Engineer: Which surface of the target, a carrier domain-containing protein from Streptomyces, does this antibody Fv cover?

The target is: MRHTDDGPAAPTAALEDLVRERLAERVGRDLARSITREDKFFELGIDSLDIVTVLATLERECAVERIADGELWDVADSVGALVRHLSEHGRLPGEAR

The starting design is: VH: EVQLVESGGGLVQPGGSLRLSCAASGFTISDYSIHWVRQAPGKGLEWVAATIPELDFTTYADSVKGRFTISADTSKNTAYLQMNSLRAEDTAVYYCARALSPDTTYMAYWGQGTLVTVSS VL: DIQMTQSPSSLSASVGDRVTITCRASQSIGNNLAWYQQKPGKAPKLLIYSASTLQSGVPSRFSGSRSGTDFTLTISSLQPEDFATYYCQQISFPFTFGQGTKVEIK

This is the structural model for those sequences.
Amino acid sequence: MRHTDDGPAAPTAALEDLVRERLAERVGRDLARSITREDKFFELGIDSLDIVTVLATLERECAVERIADGELWDVADSVGALVRHLSEHGRLPGEAR
Amino acid sequence: EVQLVESGGGLVQPGGSLRLSCAASGFTISDYSIHWVRQAPGKGLEWVAATIPELDFTTYADSVKGRFTISADTSKNTAYLQMNSLRAEDTAVYYCARALSPDTTYMAYWGQGTLVTVSS
Amino acid sequence: DIQMTQSPSSLSASVGDRVTITCRASQSIGNNLAWYQQKPGKAPKLLIYSASTLQSGVPSRFSGSRSGTDFTLTISSLQPEDFATYYCQQISFPFTFGQGTKVEIK
């Protein structure tokens, strides 16, 4: 299991929904919904611009500082990686009160 | 008409520095990815660096990380490649290129190239 | 890192020949592949993007196809202006060019 009912499920699930929504704007709803958290973007034909665009949008929406170039491809290569990065460094829109 | 014109190439000693310019016309540089691609004499193409100015994003080939810096000055509609700690293997013609569209990174428009020679 | 293995390194052909150049990605990249043509002393020219989409102004004798991680550029009937070096490039994990294929006149 990738998560439990009591774990970080609520904030992680909301972050995952947001990640998938921003990904859908680049690659289409069908692909964004079908990707597992572990699937690597480059294996699915998602290109570098798609990844960078999604990440930049999410960083702005979740108040996350820009990642150093050398680390980008380690933290942005899958849905799960993006969710983990945002969970560790950001917050959901509207929760930063 | 889309144009890219590179300048700033020349002869430089190992360990030296050089700044290349890519003057853009016919489009707004911040709307597209801009790339530097180099080609050593008699060799193939090697991608060097890219910037997406609107996203404040840069990325580099491993061979140049920490030594080269790509940037853009929107007010001058110009991209730059600052090259530090130059080595003999950096000797190449350097091209700048613009993406086909704002939504892709396929390199559709290219400058004429500028030669950088790193020699003692 | 995604490696792009291009073959052959060179080939000799006559005007009118069908020419096939292949490029293999070390990992799946979907259709995120371009083909470029370069003539001596000139900048590269984009021929095909998204594996099979012909760039505007490129003659229809050029075509691209994909089978898994294998990509093919085909020139159906080689013309004198087609003698050049051809490169593939992936755009899934920043960018990697193949080593190039030089097409020479026989």

Analyst: A mostly helical patch where hydrophobic side chains lie among charged ones. All structures and outcomes here are computed predictions, untested by experiment. Numbering is sequential along each chain, and binder residues are marked heavy or light.

Heavy L55 and F57 cover target V52 and its surroundings, while heavy T105 rests on target L49. The light chain spans target F42 to S48 and reaches target W73.

Engineer: What does heavy T105L do in CDR-H3?

Analyst: Predicted affinity increases, making this the best design so far. Threonine packs only on target L49, whereas leucine also reaches S48, so a larger hydrophobic side chain probably fills this spot better. Elsewhere, hydrogen bonds to target R66 and D69 disappear, and heavy K65 gains a salt bridge to target E71.

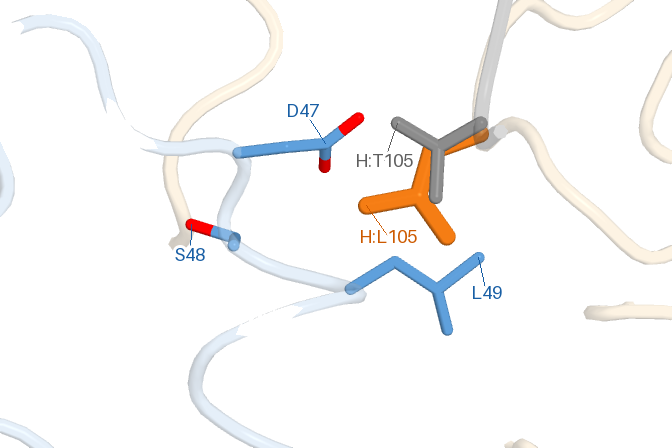
Heavy T105L, with the old side chain in gray, the new in orange, and target D47, S48 and L49 in blue. These views use one predicted model apiece and draw its polar contacts as dashes; some don't hold up in repeat predictions, and the text doesn't count them.

Engineer: And light G30A, in CDR-L1?

Analyst: It scores level with the best design so far and is not kept. Glycine grazes target G45, and alanine brushes F42 as well. Light S28 and N32 lose hydrogen bonds to the target backbone, which may offset any benefit from the added methyl.

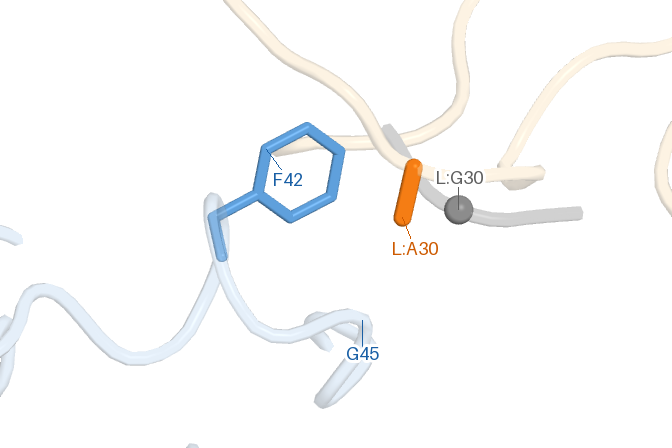
Light G30A beside target F42 and G45.

Engineer: What about heavy I29V together with light G30A/L33V/S92N?

Analyst: The modelled interaction gets stronger, and all four mutations carry forward. In CDR-L3, light N92 packs against target F42, which serine only skims. Light A30 makes glancing contacts, and neither heavy 29 nor light 33 steadily touches the target, before or after. Hydrogen bonds to target R66 and D69 return as the E71 salt bridge goes. Light N92 is a plausible contributor, but this mutant cannot separate the four.

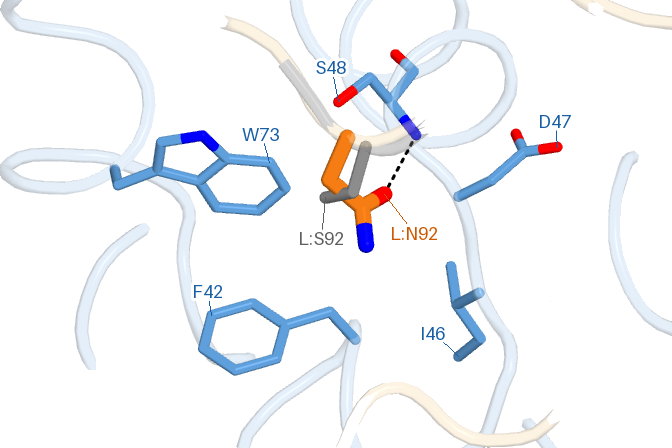
Light S92N among target F42, I46, D47, S48 and W73.

Engineer: How does heavy L105Q fare?

Analyst: It scores below the best design so far. Glutamine keeps the packing on target L49 but loses S48, leaving the contact that threonine makes. Both polar residues trail leucine, suggesting that this site prefers a nonpolar surface.

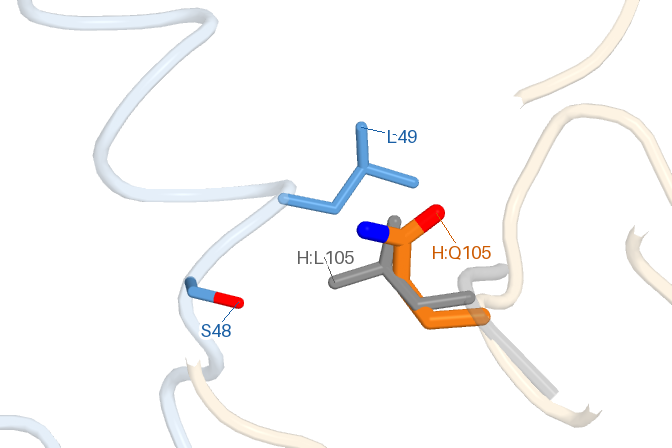
Heavy L105Q beside target S48 and L49.

Engineer: And next door, heavy T104V?

Analyst: Predicted affinity decreases. Either side chain only grazes target L49, so the local contacts do not explain it. Exchanging the hydroxyl for a methyl may shift the loop and the pose, since heavy T59 and K65 lose their bonds to target D69 and light I91 comes off target D47.

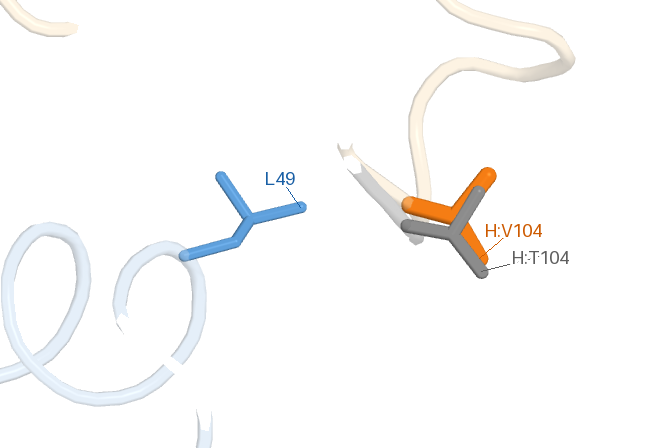
Heavy T104V near target L49.

Engineer: What happens with the reversion light N92S?

Analyst: The modelled interaction gets weaker, so asparagine stays. Packing on target F42 gives way to faint contacts with F42, S48 and W73. Heavy T59 also releases target D69, and heavy K65 switches from D69 to target E71. This isolates one of the four earlier mutations and indicates that light N92 contributes in this background.

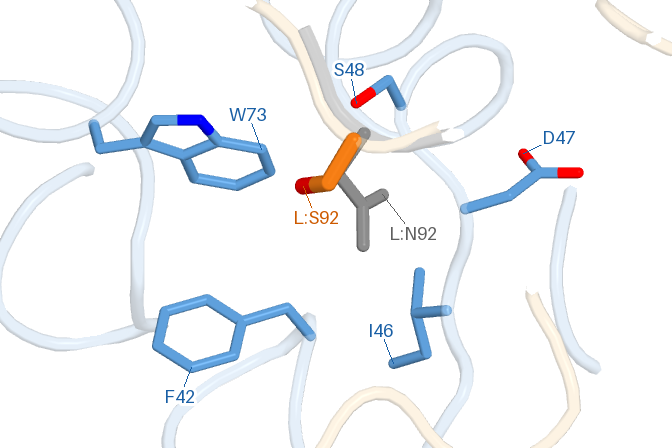
Light N92S among target F42, I46, D47, S48 and W73.

Engineer: What about heavy T59S, in CDR-H2?

Analyst: This mutant scores below the best design so far. Threonine hydrogen-bonds to target D69, while serine has no lasting contact despite keeping a hydroxyl. Threonine's methyl may help orient that group. New light-chain hydrogen bonds to target S48 do not make up the difference.

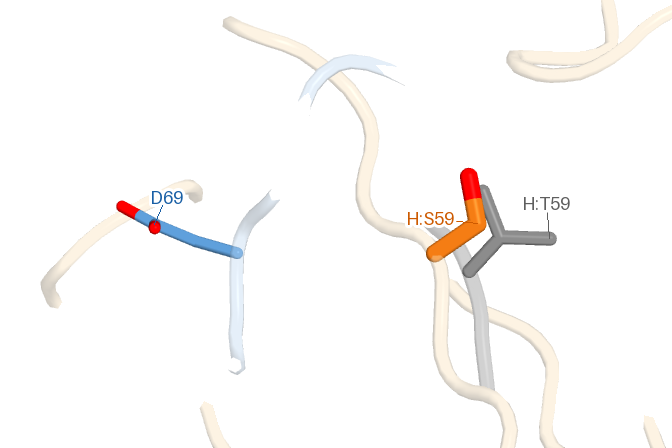
Heavy T59S beside target D69.

Engineer: And heavy I52V, in the same loop?

Analyst: Predicted affinity is essentially unchanged, and isoleucine stays. It skims target L49 and V52, whereas valine packs on L49. Either branched hydrophobic residue seems acceptable.

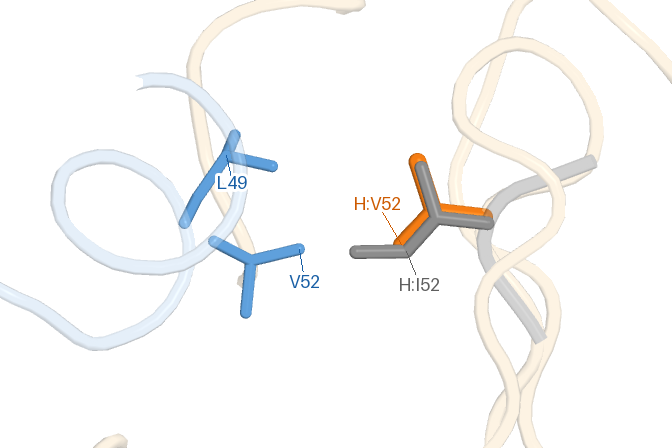
Heavy I52V near target L49 and V52.

Engineer: What does adding a charge with heavy T58R do?

Analyst: The modelled interaction holds about steady, and the mutation is not kept. Arginine, like threonine, only brushes target D69. No salt bridge forms, so a nearby opposite charge is apparently not enough.

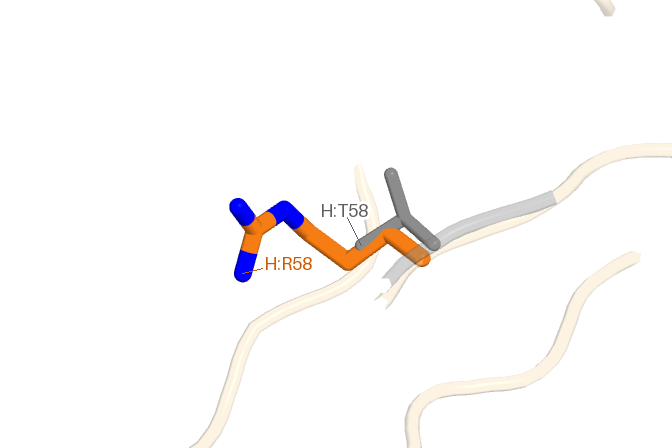
Heavy T58R, with no target residue close enough to draw.

Engineer: How about light S28N, in CDR-L1?

Analyst: It scores about the same, so serine remains. Both small polar side chains lie against target E43, and the amide adds no new contact.

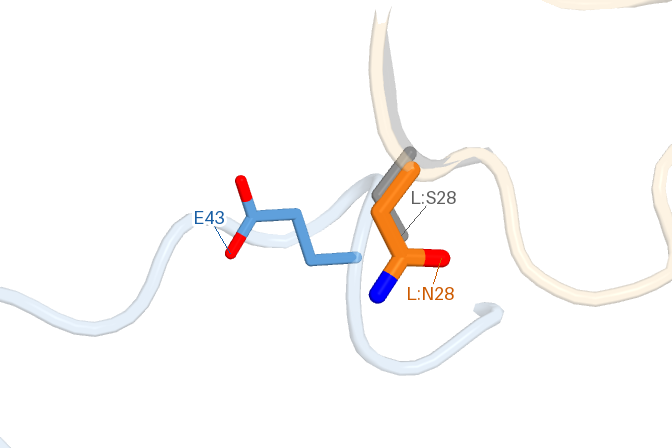
Light S28N beside target E43.

Engineer: What comes of heavy F57E/T58N/T59Y/L105Y?

Analyst: Predicted affinity decreases sharply. No reliable pose emerges, so the new contacts are unknown. The mutations replace the side chains that pack on target V52, S48 and L49 and one that hydrogen-bonds to D69. A charge facing a hydrophobic patch and two bulky tyrosines could all hurt, but their effects cannot be separated here.

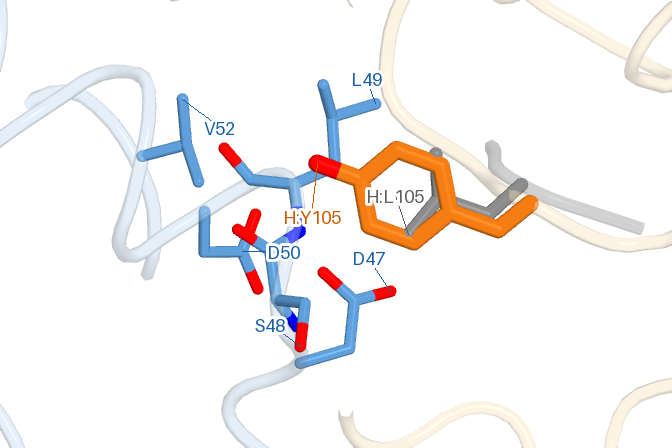
Heavy L105Y laid onto the earlier design's pose, with target D47, S48, L49, D50 and V52.

Engineer: And heavy F57D alone?

Analyst: It scores far below the best design so far, again without a dependable pose. Phenylalanine covers target V52, while aspartate would offer that nonpolar surface a short, charged group that is costly to remove from water. The result suggests that heavy F57E may account for much of the previous loss.

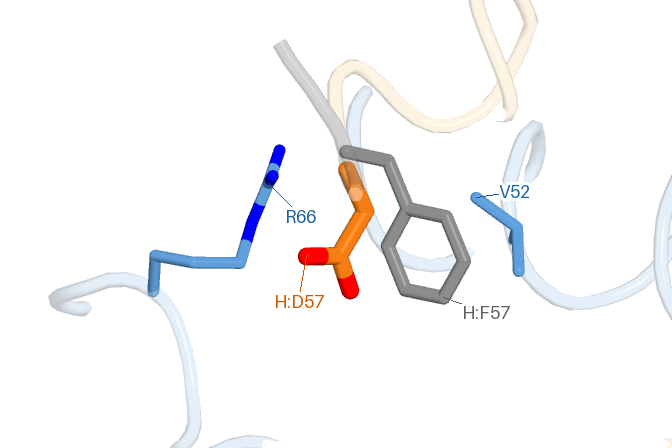
Heavy F57D laid onto the earlier design's pose, with target V52 and R66.

Engineer: What about heavy I52S/L55P/T58G with light N92T?

Analyst: The modelled interaction gets much weaker, and the binder cannot be placed with confidence. Beforehand, heavy L55 packs against target V52 and T53 and makes a backbone hydrogen bond to R66, while light N92 meets target F42. Serine, proline and glycine could strip hydrophobic surface from CDR-H2 and reshape it, though no single mutation can be blamed.

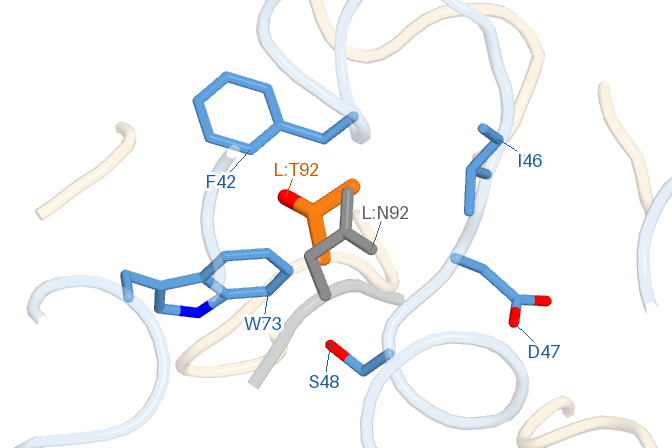
Light N92T laid onto the earlier design's pose, with target F42, I46, D47, S48 and W73.

Engineer: How does light N92G compare?

Analyst: Predicted affinity decreases. Like serine, glycine only grazes target F42, S48 and W73. Light I2 and I29 now pack on F42, but the bonds from heavy T59 and K65 to target D69 are lost, as is heavy L55's to target R66. Both smaller residues seem unable to seat the loop as asparagine does.

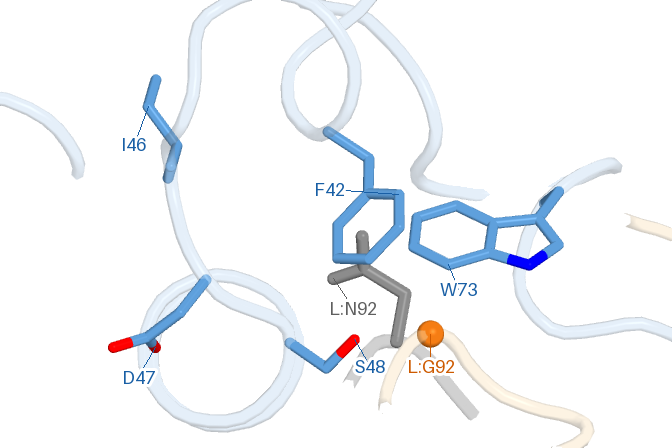
Light N92G among target F42, I46, D47, S48 and W73.

Engineer: And heavy D56Y/L105K with light I29F/F93V?

Analyst: This mutant scores far below the best design so far and has no trustworthy pose. In the parent, heavy D56 makes a backbone hydrogen bond to target R66, heavy L105 covers target S48 and L49, light I29 brushes target F42, and light F93 engages target S48 and W73. Lysine probably suits L49 poorly, but with four loops altered the cause stays open.

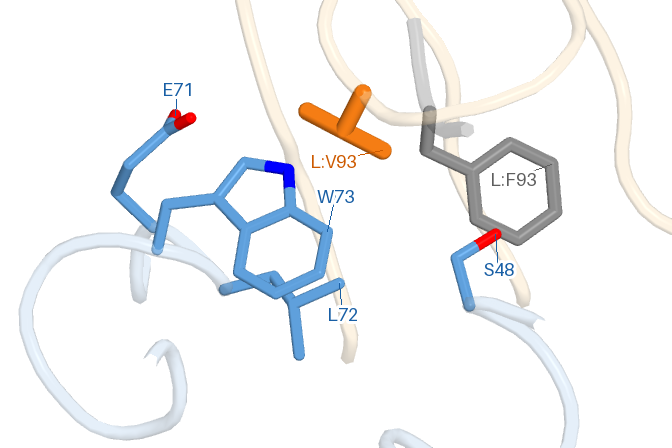
Light F93V with target S48, E71, L72 and W73.

Engineer: What does light F95M do, in CDR-L3?

Analyst: Predicted affinity increases, and this becomes the best design so far. Neither residue steadily contacts the target, so the effect looks indirect. Light N32 gains a hydrogen bond to the backbone of target G45, and light N92 adds packing on target D47. Flexible methionine may let the neighbouring loops settle more closely.

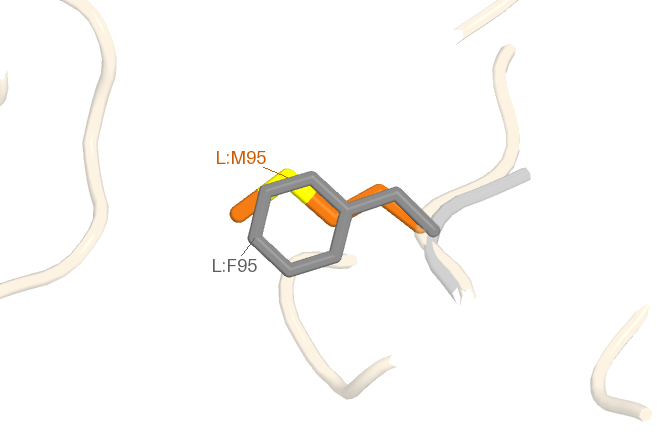
Light F95M, with no target residue close enough to draw.

Engineer: And light F93N, in that same loop?

Analyst: The modelled interaction gets weaker. Asparagine retains the backbone hydrogen bond to target S48 and the packing on W73, but loses the ring's packing on S48. Light N92 also loses its hold on target D47 and S48, and heavy Y60 its backbone bond to target D69. The aromatic ring may brace this part of the interface.

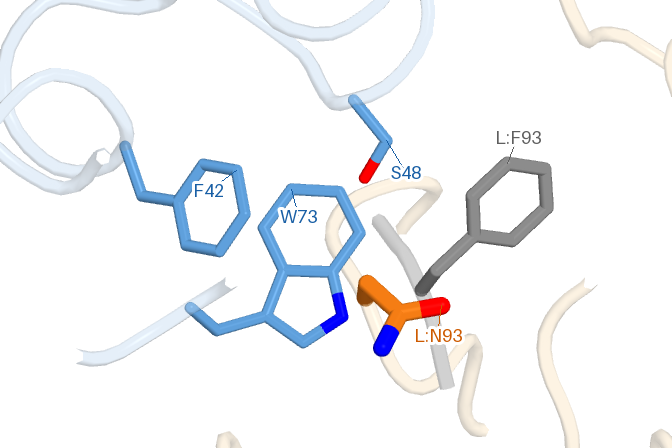
Light F93N beside target F42, S48 and W73.

Engineer: Which design comes out best overall?

Analyst: The one carrying heavy I29V/T105L and light G30A/L33V/S92N/F95M. It scores far above the start, with a confidently predicted interface.

Its sequence is: VH: EVQLVESGGGLVQPGGSLRLSCAASGFTVSDYSIHWVRQAPGKGLEWVAATIPELDFTTYADSVKGRFTISADTSKNTAYLQMNSLRAEDTAVYYCARALSPDTLYMAYWGQGTLVTVSS VL: DIQMTQSPSSLSASVGDRVTITCRASQSIANNVAWYQQKPGKAPKLLIYSASTLQSGVPSRFSGSRSGTDFTLTISSLQPEDFATYYCQQINFPMTFGQGTKVEIK

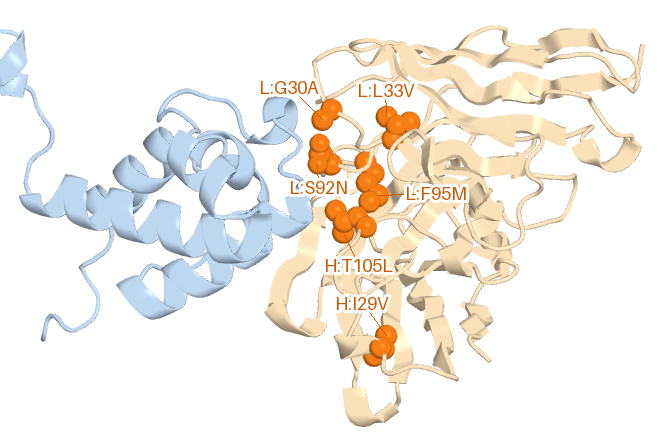
The whole final complex, with the target pale blue, the binder pale orange and side chains that differ from the start as orange spheres.

Engineer: So what does this target want from a binder?

Analyst: The predictions favor hydrophobic cover for the helix bearing target L49 and V52: leucine at heavy 105, phenylalanine at heavy 57 and, judging mainly from its contacts, leucine at heavy 55. In CDR-L3 they favor asparagine at light 92, against target F42, D47 and S48, and phenylalanine at light 93, against target S48 and W73. Methionine at light 95 appears to support these contacts indirectly.

At the polar edge, threonine is preferred at heavy 59, where it joins framework residues heavy Y60 and K65 in holding target D69. Heavy 52, heavy 58 and light 28 tolerate the single mutations tried.

The predictions argue against an acidic residue at heavy 57, polar replacements at heavy 105 or light 93, smaller side chains at light 92, and even the conservative-looking heavy T59S and T104V.